# Side-chain swaps in a minibinder against an mRNA interferase

The target is an mRNA interferase from the Terrabacteria group: MIRRGDIHSVNLDPTRGSEANKRRPAVIVSNNEANATATRLGRGVITVVPVTSNIERIYPFQVLLAAVDTGLDRNSKAQAEQIRSIAVERVGARLGVVPNAIMLEIDEALRLHLGL

The starting design is a 68-residue minibinder: NNHNLSPEERRSIRRRIEEYSEAISILEAQIKRVEKEGDSEQQRREKAMYERQLQRRKRMKEELEAML

A model of the two together, with the target as the first chain:
């Protein structure tokens, strides 16, 4: 089950090869009707916001994700400016969840970055 | 103060406080950076986003500190 606000391991590099095993945490941001359809069909896209543990700098369109809040193993940030669509097959295991209050911060970051 | 906490539970709570303290320090630094860049409407919006994140993490840290 893929739901908005969950954090999944995702394969952001579509190229093949063993060196292309760069899996990253990402926050699911596509709506749940779309997520359910893609999962049921085994085809389609899921929209995600990538997560990184590099938090030396936090830009205004990025949201700090505390490990204690999310189930991640270290403090990280959601990078709203890196929003992207990926094939549903690239979505792996669930690593955690973003609390609703923090998802509202991600919503604001997306609006800021996207000019909405 | 909760006297029912084991030493392991107290250590875990202190580690969580440390995680929030790191987040708070980073956000405070970003607010200072935005303030130095100017005072445009865009910069005020950016500062407000950091401040909302900062205040939420401060509240969560205070709640953890109250458990010790």
């Amino acid at each position: 089950m893929i739901r908005r606000g969950d954090i999944h391991s995702v394969n952001l590099d579509p190229t093949r090869g063993s060196e292309a095993n760069k899996r990253r945490p990402a926050v699911i941001v596509s709506n749940n009707e779309a997520n359910a359809t893609a999962t049921r069909l085994g085809r389609g896209v899921i929209t995600v916001v990538p997560v990184t543990s590099n938090i030396e700098r936090i830009y205004p369109f990025q949201v700090l994700l505390a490990a204690v809040d999310t189930g991640l193993d270290r403090n990280s940030k959601a990078q709203a400016e890196q929003i992207r669509s990926i094939a549903v097959e690239r979505v792996g295991a669930r690593l955690g969840v973003v609390p609703n209050a923090i998802m509202l911060e991600i919503d604001e970051a997306l609006r800021l970055h996207l000019g909405l | 103060n909760n006297h029912n906490l084991s030493p392991e539970e107290r250590r875990s709570i202190r580690r969580r406080i440390e995680e929030y303290s790191e987040a708070i320090s980073i956000l405070e630094a970003q607010i200072k950076r935005v303030e130095k860049e100017g005072d445009s409407e865009q910069q005020r919006r950016e500062k407000a986003m950091y401040e909302r994140q900062l205040q939420r993490r401060k509240r969560m840290k205070e709640e953890l500190e109250a458990m010790l």

The site combines a target loop (Ile55 to Pro60), a strand (Gln62 to Leu65), the stretch from Ala66 to Asp69, nearby Asn75, and a helix bearing Glu105, Glu108 and Leu112. Two binder helices lie against it. All structures and outcomes here are computed, and no binding has been measured. Each round is compared with the working design, the best one up to that point.

## Helix 2 near target Pro60 and the strand

In round 1, Glu46→Arg seems to hurt predicted binding. Binder Glu46 rests against target Pro60, but the variant cannot be placed reliably on the target, so the cause is unclear.

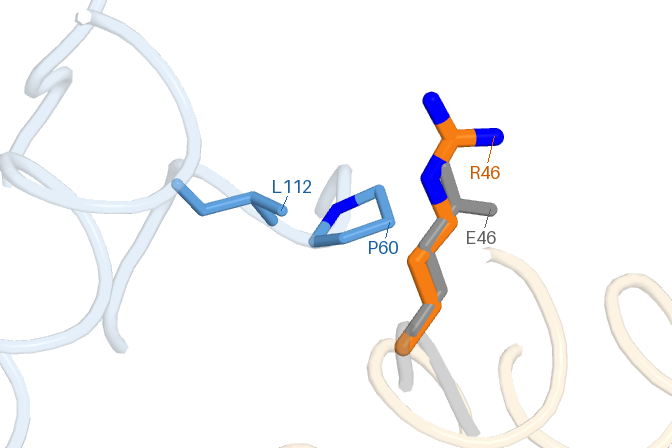
Glu46→Arg near target Pro60 and Leu112, with the old side chain gray, the new one orange and target residues blue. Dashes in these pictures mark polar contacts in a single prediction; the description keeps to bonds found in a majority of the models.

In round 2, Arg52→Ile with Gln53→Tyr probably leaves the binder holding the target much less tightly. Binder Arg52 forms a salt bridge with target Glu108, and binder Gln53 hydrogen-bonds to the backbone of target Gln62 and Leu64. Isoleucine has no charge and tyrosine may be too bulky, but the uncertain model cannot settle this.

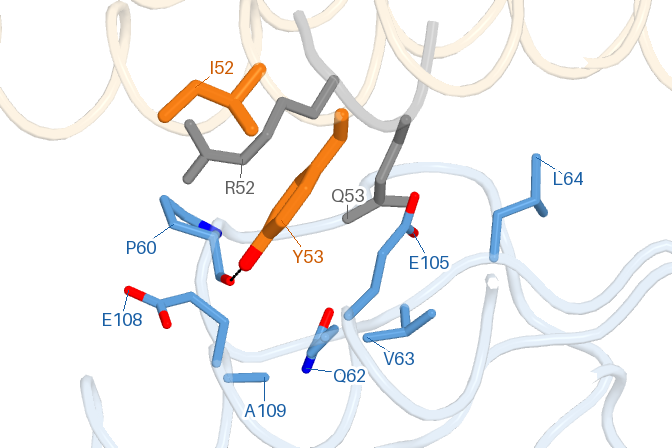
Arg52→Ile and Gln53→Tyr with target Gln62, Leu64, Glu105 and Glu108.

In round 3, Gln30→Glu with Gln53→Leu appears to compromise predicted binding severely. Binder Gln30 normally hydrogen-bonds to target Arg57, and a leucine side chain cannot make the strand hydrogen bonds of binder Gln53. No dependable binding geometry emerges.

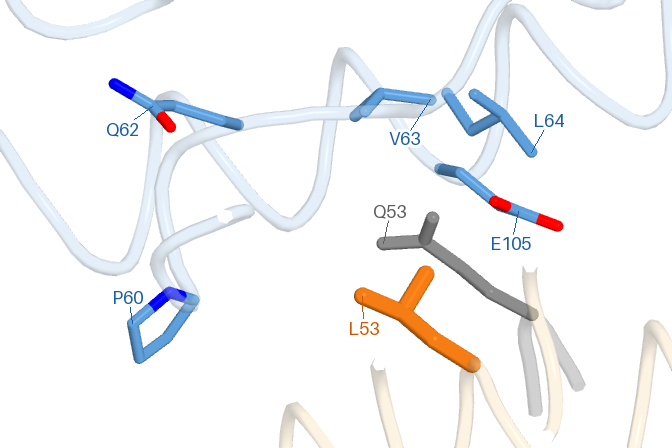
Gln53→Leu with target Gln62, Val63 and Leu64.

## Helix 1 along the target loop and strand

In round 4, Gln30→Glu alone is predicted to enhance affinity greatly, and it enters the working design. The hydrogen bond to target Arg57 becomes a salt bridge, and the glutamate also bonds to the backbone of target Ile58. A carboxylate suits both a positive side chain and a backbone NH. This result points to Gln53→Leu as the liability in round 3.

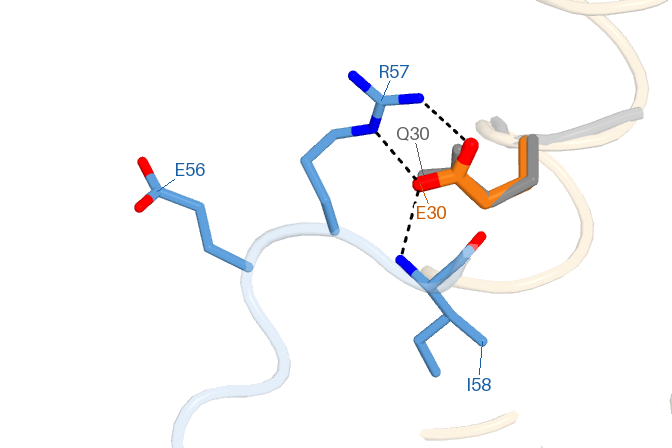
Gln30→Glu with target Glu56, Arg57 and Ile58.

Given Ala23→Leu in round 5, the variant is expected to surpass the working design in binding, and the swap is kept. Alanine touches only target Leu64, whereas leucine also reaches Ala66 and Asn75, presumably filling spare room. Binder Leu27 now meets target Leu64 as well.

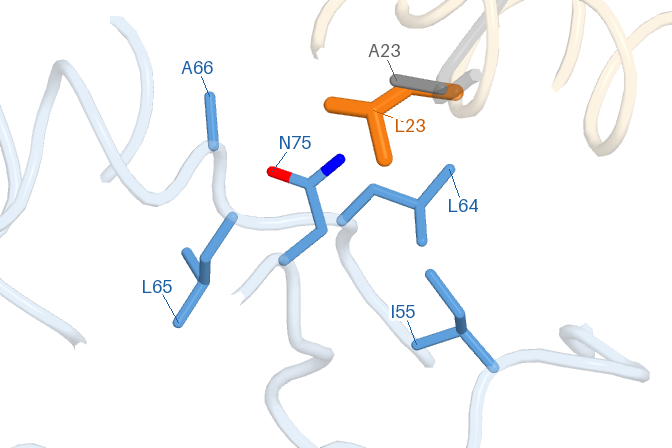
Ala23→Leu with target Leu64, Ala66 and Asn75.

In round 6, Glu30→Phe seems to hurt predicted binding badly. The variant has no trustworthy placement, but a phenyl ring can supply neither the salt bridge to target Arg57 nor the hydrogen bond to Ile58.

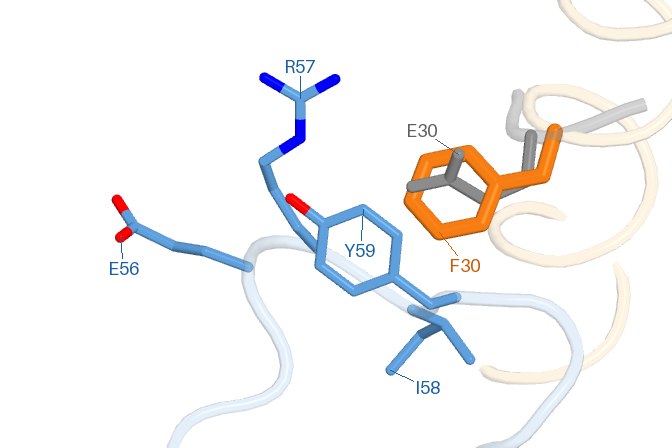
Glu30→Phe with target Arg57, Ile58 and Tyr59.

## Contacts around target Asp69, Arg57 and Glu108

In round 7, Met60→Ile probably leaves binding about as tight, and methionine stays. Binder Met60 only grazes target Asp69 and isoleucine makes no lasting contact, so little seems to be at stake.

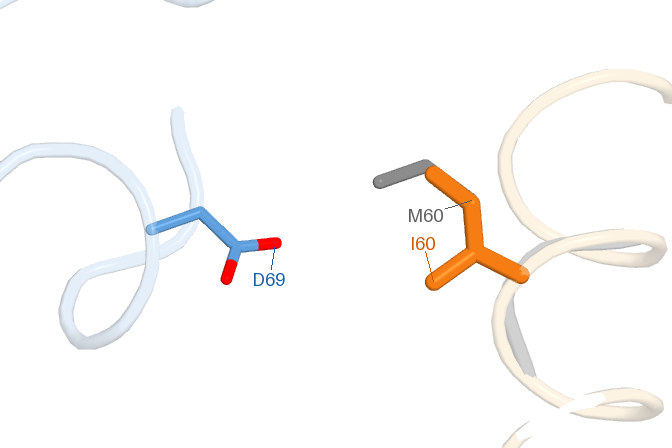
Met60→Ile near target Asp69.

In round 8, Tyr20→His with Met49→Gln appears to weaken predicted binding. Binder His20 keeps the hydrogen bond to target Asp69 but loses the tyrosine's packing on Ala66 and Val68. Binder Gln49 trades contact with target Glu108 and Ala109 for Pro60 and a bond to the Glu105 backbone. Either swap could be responsible.

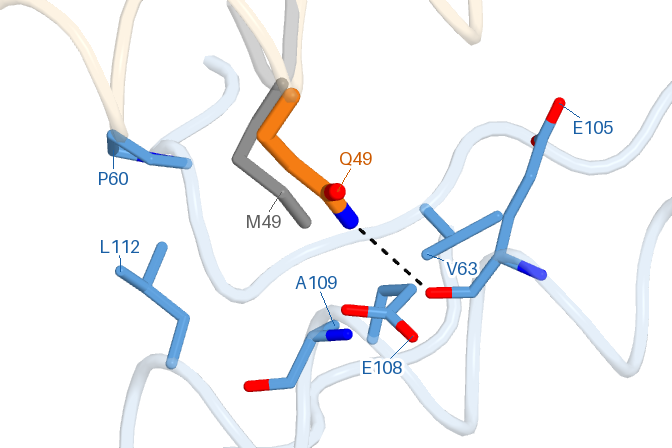
Met49→Gln with target Pro60, Glu105, Glu108 and Ala109.

In round 9, Glu30→Trp with Arg33→Ser is predicted to reduce affinity sharply. Tryptophan lies against target Glu56, Arg57 and Ile58 and bonds to the Glu56 backbone, but the salt bridge and the Ile58 hydrogen bond are gone. Binder Ser33 gives up contact with target Arg57. Broader packing and the removal of a like charge apparently do not offset these losses.

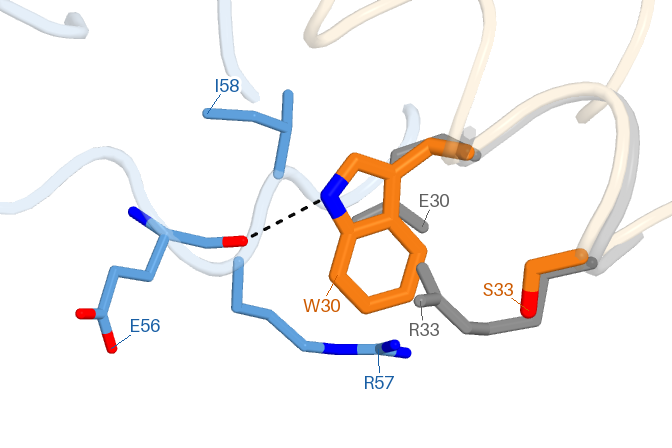
Glu30→Trp and Arg33→Ser with target Glu56, Arg57 and Ile58.

Given Glu46→Asp and Gln53→Arg in round 10, the variant is expected to bind better than the working design, and both are retained. Binder Asp46 still touches target Pro60. Binder Arg53 keeps the bond to the target Gln62 backbone, exchanges that to Leu64 for one to Pro60, and forms a salt bridge with Glu108, as binder Arg52 now does too. A positive hydrogen-bond donor plausibly suits this acidic patch, although neither swap is tested alone.

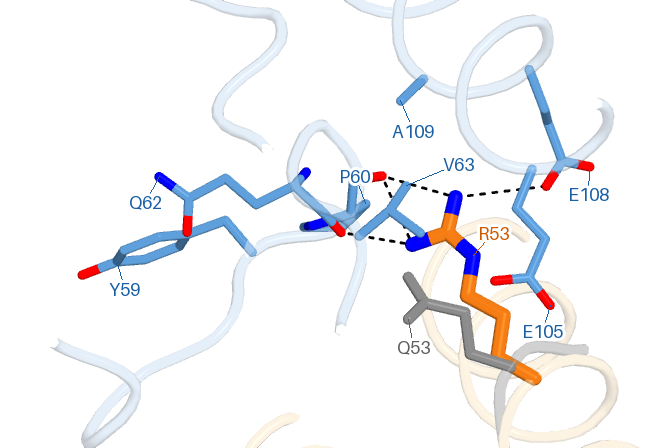
Gln53→Arg with target Pro60, Gln62, Glu105 and Glu108.

## Both helices across the site

In round 11, Glu19→Leu, Tyr20→Ile, Glu30→Tyr and Met49→Arg together seem very damaging to predicted binding. They remove binder side chains that bond to target Val68, Asp69, Arg57 and Ile58, and the model finds no convincing arrangement. The cause is not isolated, but every aromatic tried at binder position 30 accompanies a large drop.

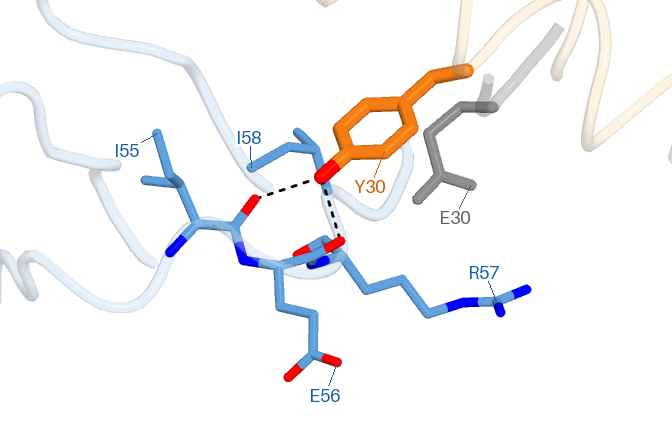
Glu30→Tyr with target Glu56, Arg57 and Ile58.

In round 12, Leu27→Ile, Arg45→Ile, Asp46→Met and Tyr50→Met probably loosen binding. Binder Tyr50 spans target Ile58, Tyr59 and Pro60 and bonds to the Ile58 backbone, while methionine retains only Pro60, a plausible source of the loss. Binder Ile27 still touches target Leu64, and contact with target Leu112 passes from binder position 45 to 46.

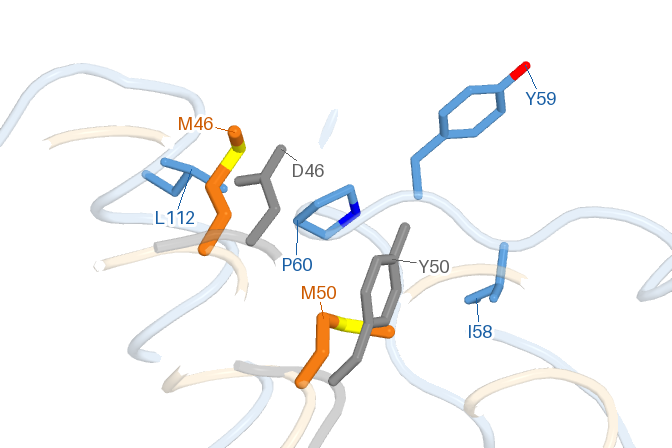
Tyr50→Met and Asp46→Met with target Ile58, Tyr59, Pro60 and Leu112.

In round 13, Arg16→Pro, Leu23→Val, Glu30→Lys and Tyr50→Phe appear to compromise predicted binding. Binder Pro16 and Val23 keep their predecessors' partners, though proline can strain a helix. Binder Lys30 still bonds to target Ile58 but cannot pair with Arg57. Binder Phe50 preserves the ring packing without the hydroxyl's hydrogen bond. The lost polar contacts may explain the decline.

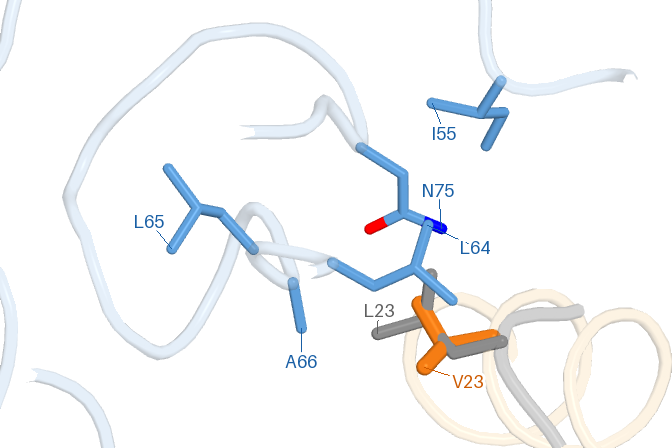
Leu23→Val with target Leu64, Ala66 and Asn75.

In round 14, Leu23→Ala with Tyr50→Gln is predicted to reduce affinity markedly. Alanine reverses round 5, giving up target Ala66 and Asn75. Glutamine keeps the bond to target Ile58 but loses the ring's packing on the loop. Alongside round 13, this suggests that binder position 50 benefits from both ring and hydroxyl.

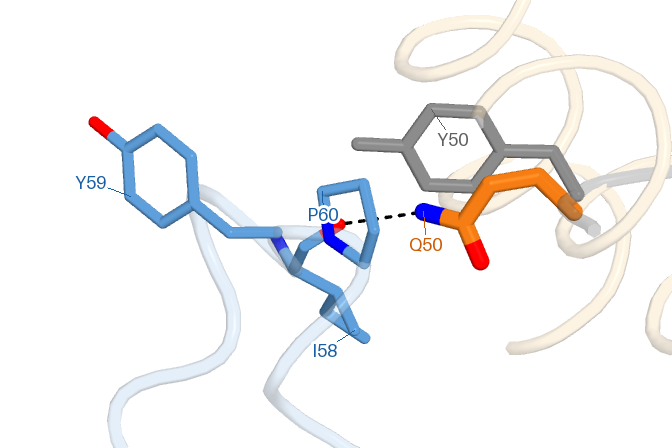
Tyr50→Gln with target Ile58, Tyr59 and Pro60.

Given Glu19→Thr and Arg53→Ser in round 15, the variant is expected to fall short of the working design in binding. Threonine touches target Ala66 and Val68, but the hydrogen bonds to Val68 and Asn75 disappear. Serine bonds to target Glu105 in place of the arginine's links to Pro60, Gln62 and Glu108. Both side chains may be too short.

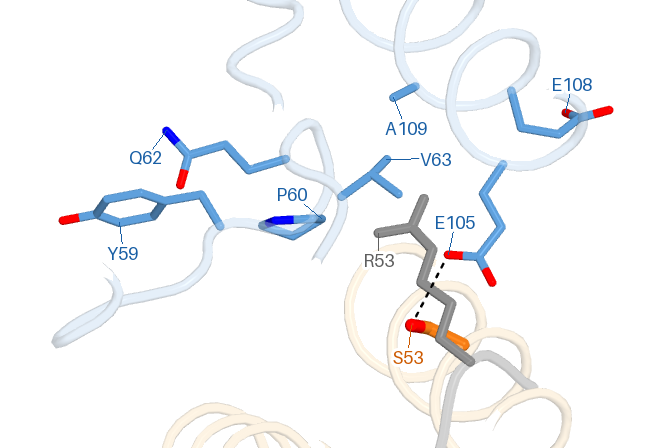
Arg53→Ser with target Pro60, Gln62, Glu105 and Glu108.

## Around target Ala66 to Asn75

In round 16, the binder swaps Tyr20→Leu, Gln43→Asp, Met49→Ile and Leu64→Ala seem to help predicted binding, and all are carried forward. Binder Leu20 loses the bond to target Asp69 and only brushes Ala66, while binder Ile49 keeps just target Pro60. Binder positions 43 and 64 make no persistent contact. Elsewhere, binder Arg15, Arg16 and Glu19 gain contacts with target Val68, Asp69 and the Ala67 backbone, respectively. Helix 1 may seat better, but the swapped residues' own contacts do not explain the gain.

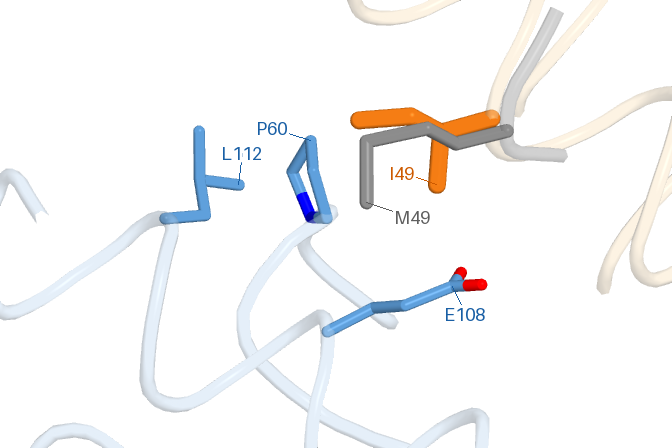
Met49→Ile with target Pro60, Glu108 and Leu112.

In round 17, Glu19→Gln probably leaves binding about as tight, and glutamate stays. Glutamine loses the bond to the target Ala67 backbone but keeps the packing and the bonds to Val68 and Asn75. Length and polarity seem more important here than charge.

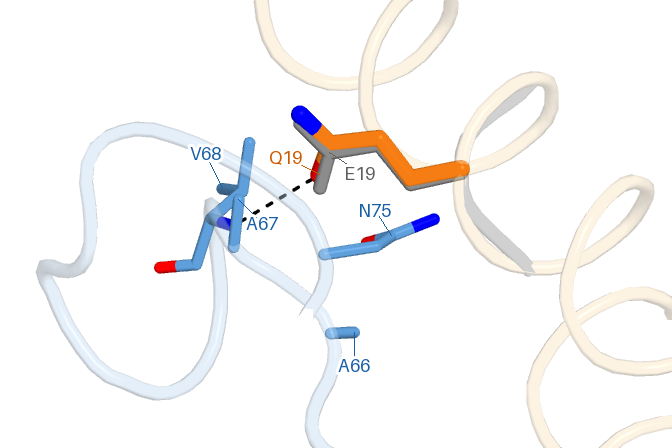
Glu19→Gln with target Ala67, Val68 and Asn75.

In round 18, Leu23→Glu with Met60→Ala appears to compromise predicted binding. Glutamate bonds to the target Ala66 backbone but loses Asn75 and puts a charge against Leu64. Alanine sheds faint contacts with target Asp69 and Ile102. Since binder position 60 mattered little in round 7, the glutamate is the likelier cause.

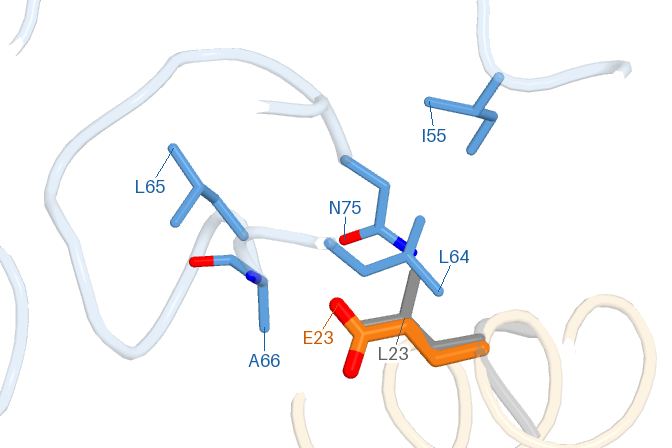
Leu23→Glu with target Leu64, Ala66 and Asn75.

## What the target favors

The best design comes from round 16 and also carries the swaps of rounds 4, 5 and 10. Its interface is modelled with confidence, and it is predicted to bind far better than the start.

Its sequence is: NNHNLSPEERRSIRRRIEELSELISILEAEIKRVEKEGDSEQDRRDKAIYERRLQRRKRMKEEAEAML

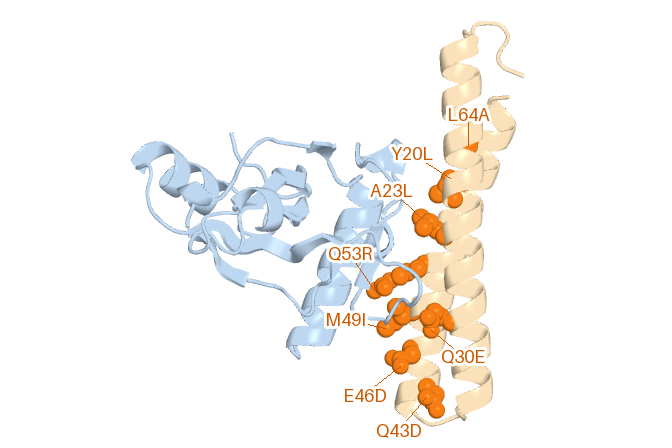
The final complex, with the target pale blue, the binder pale orange and side chains that differ from the start as orange spheres.

On binder helix 1, the predictions most clearly favor glutamate at position 30, facing target Arg57 and the Ile58 backbone, and leucine at 23, against target Leu64, Ala66 and Asn75. Each is supported by a single swap. Binder position 19 accepts glutamate or glutamine beside target Val68.

On binder helix 2, with evidence from combined swaps, they favor tyrosine at 50 across target Ile58 to Pro60, and a long hydrogen-bond donor such as arginine at 53 for the Pro60 and Gln62 backbone. Binder Arg56 and Arg57, never varied, pair with target Glu105. Binder position 60 seems to contribute little.

The predictions disfavor aromatics at binder position 30, alanine at 23 and arginine at 46. Less directly, they argue against lysine at 30, a charge at 23, leucine, tyrosine or serine at 53, and the loss of either ring or hydroxyl at 50.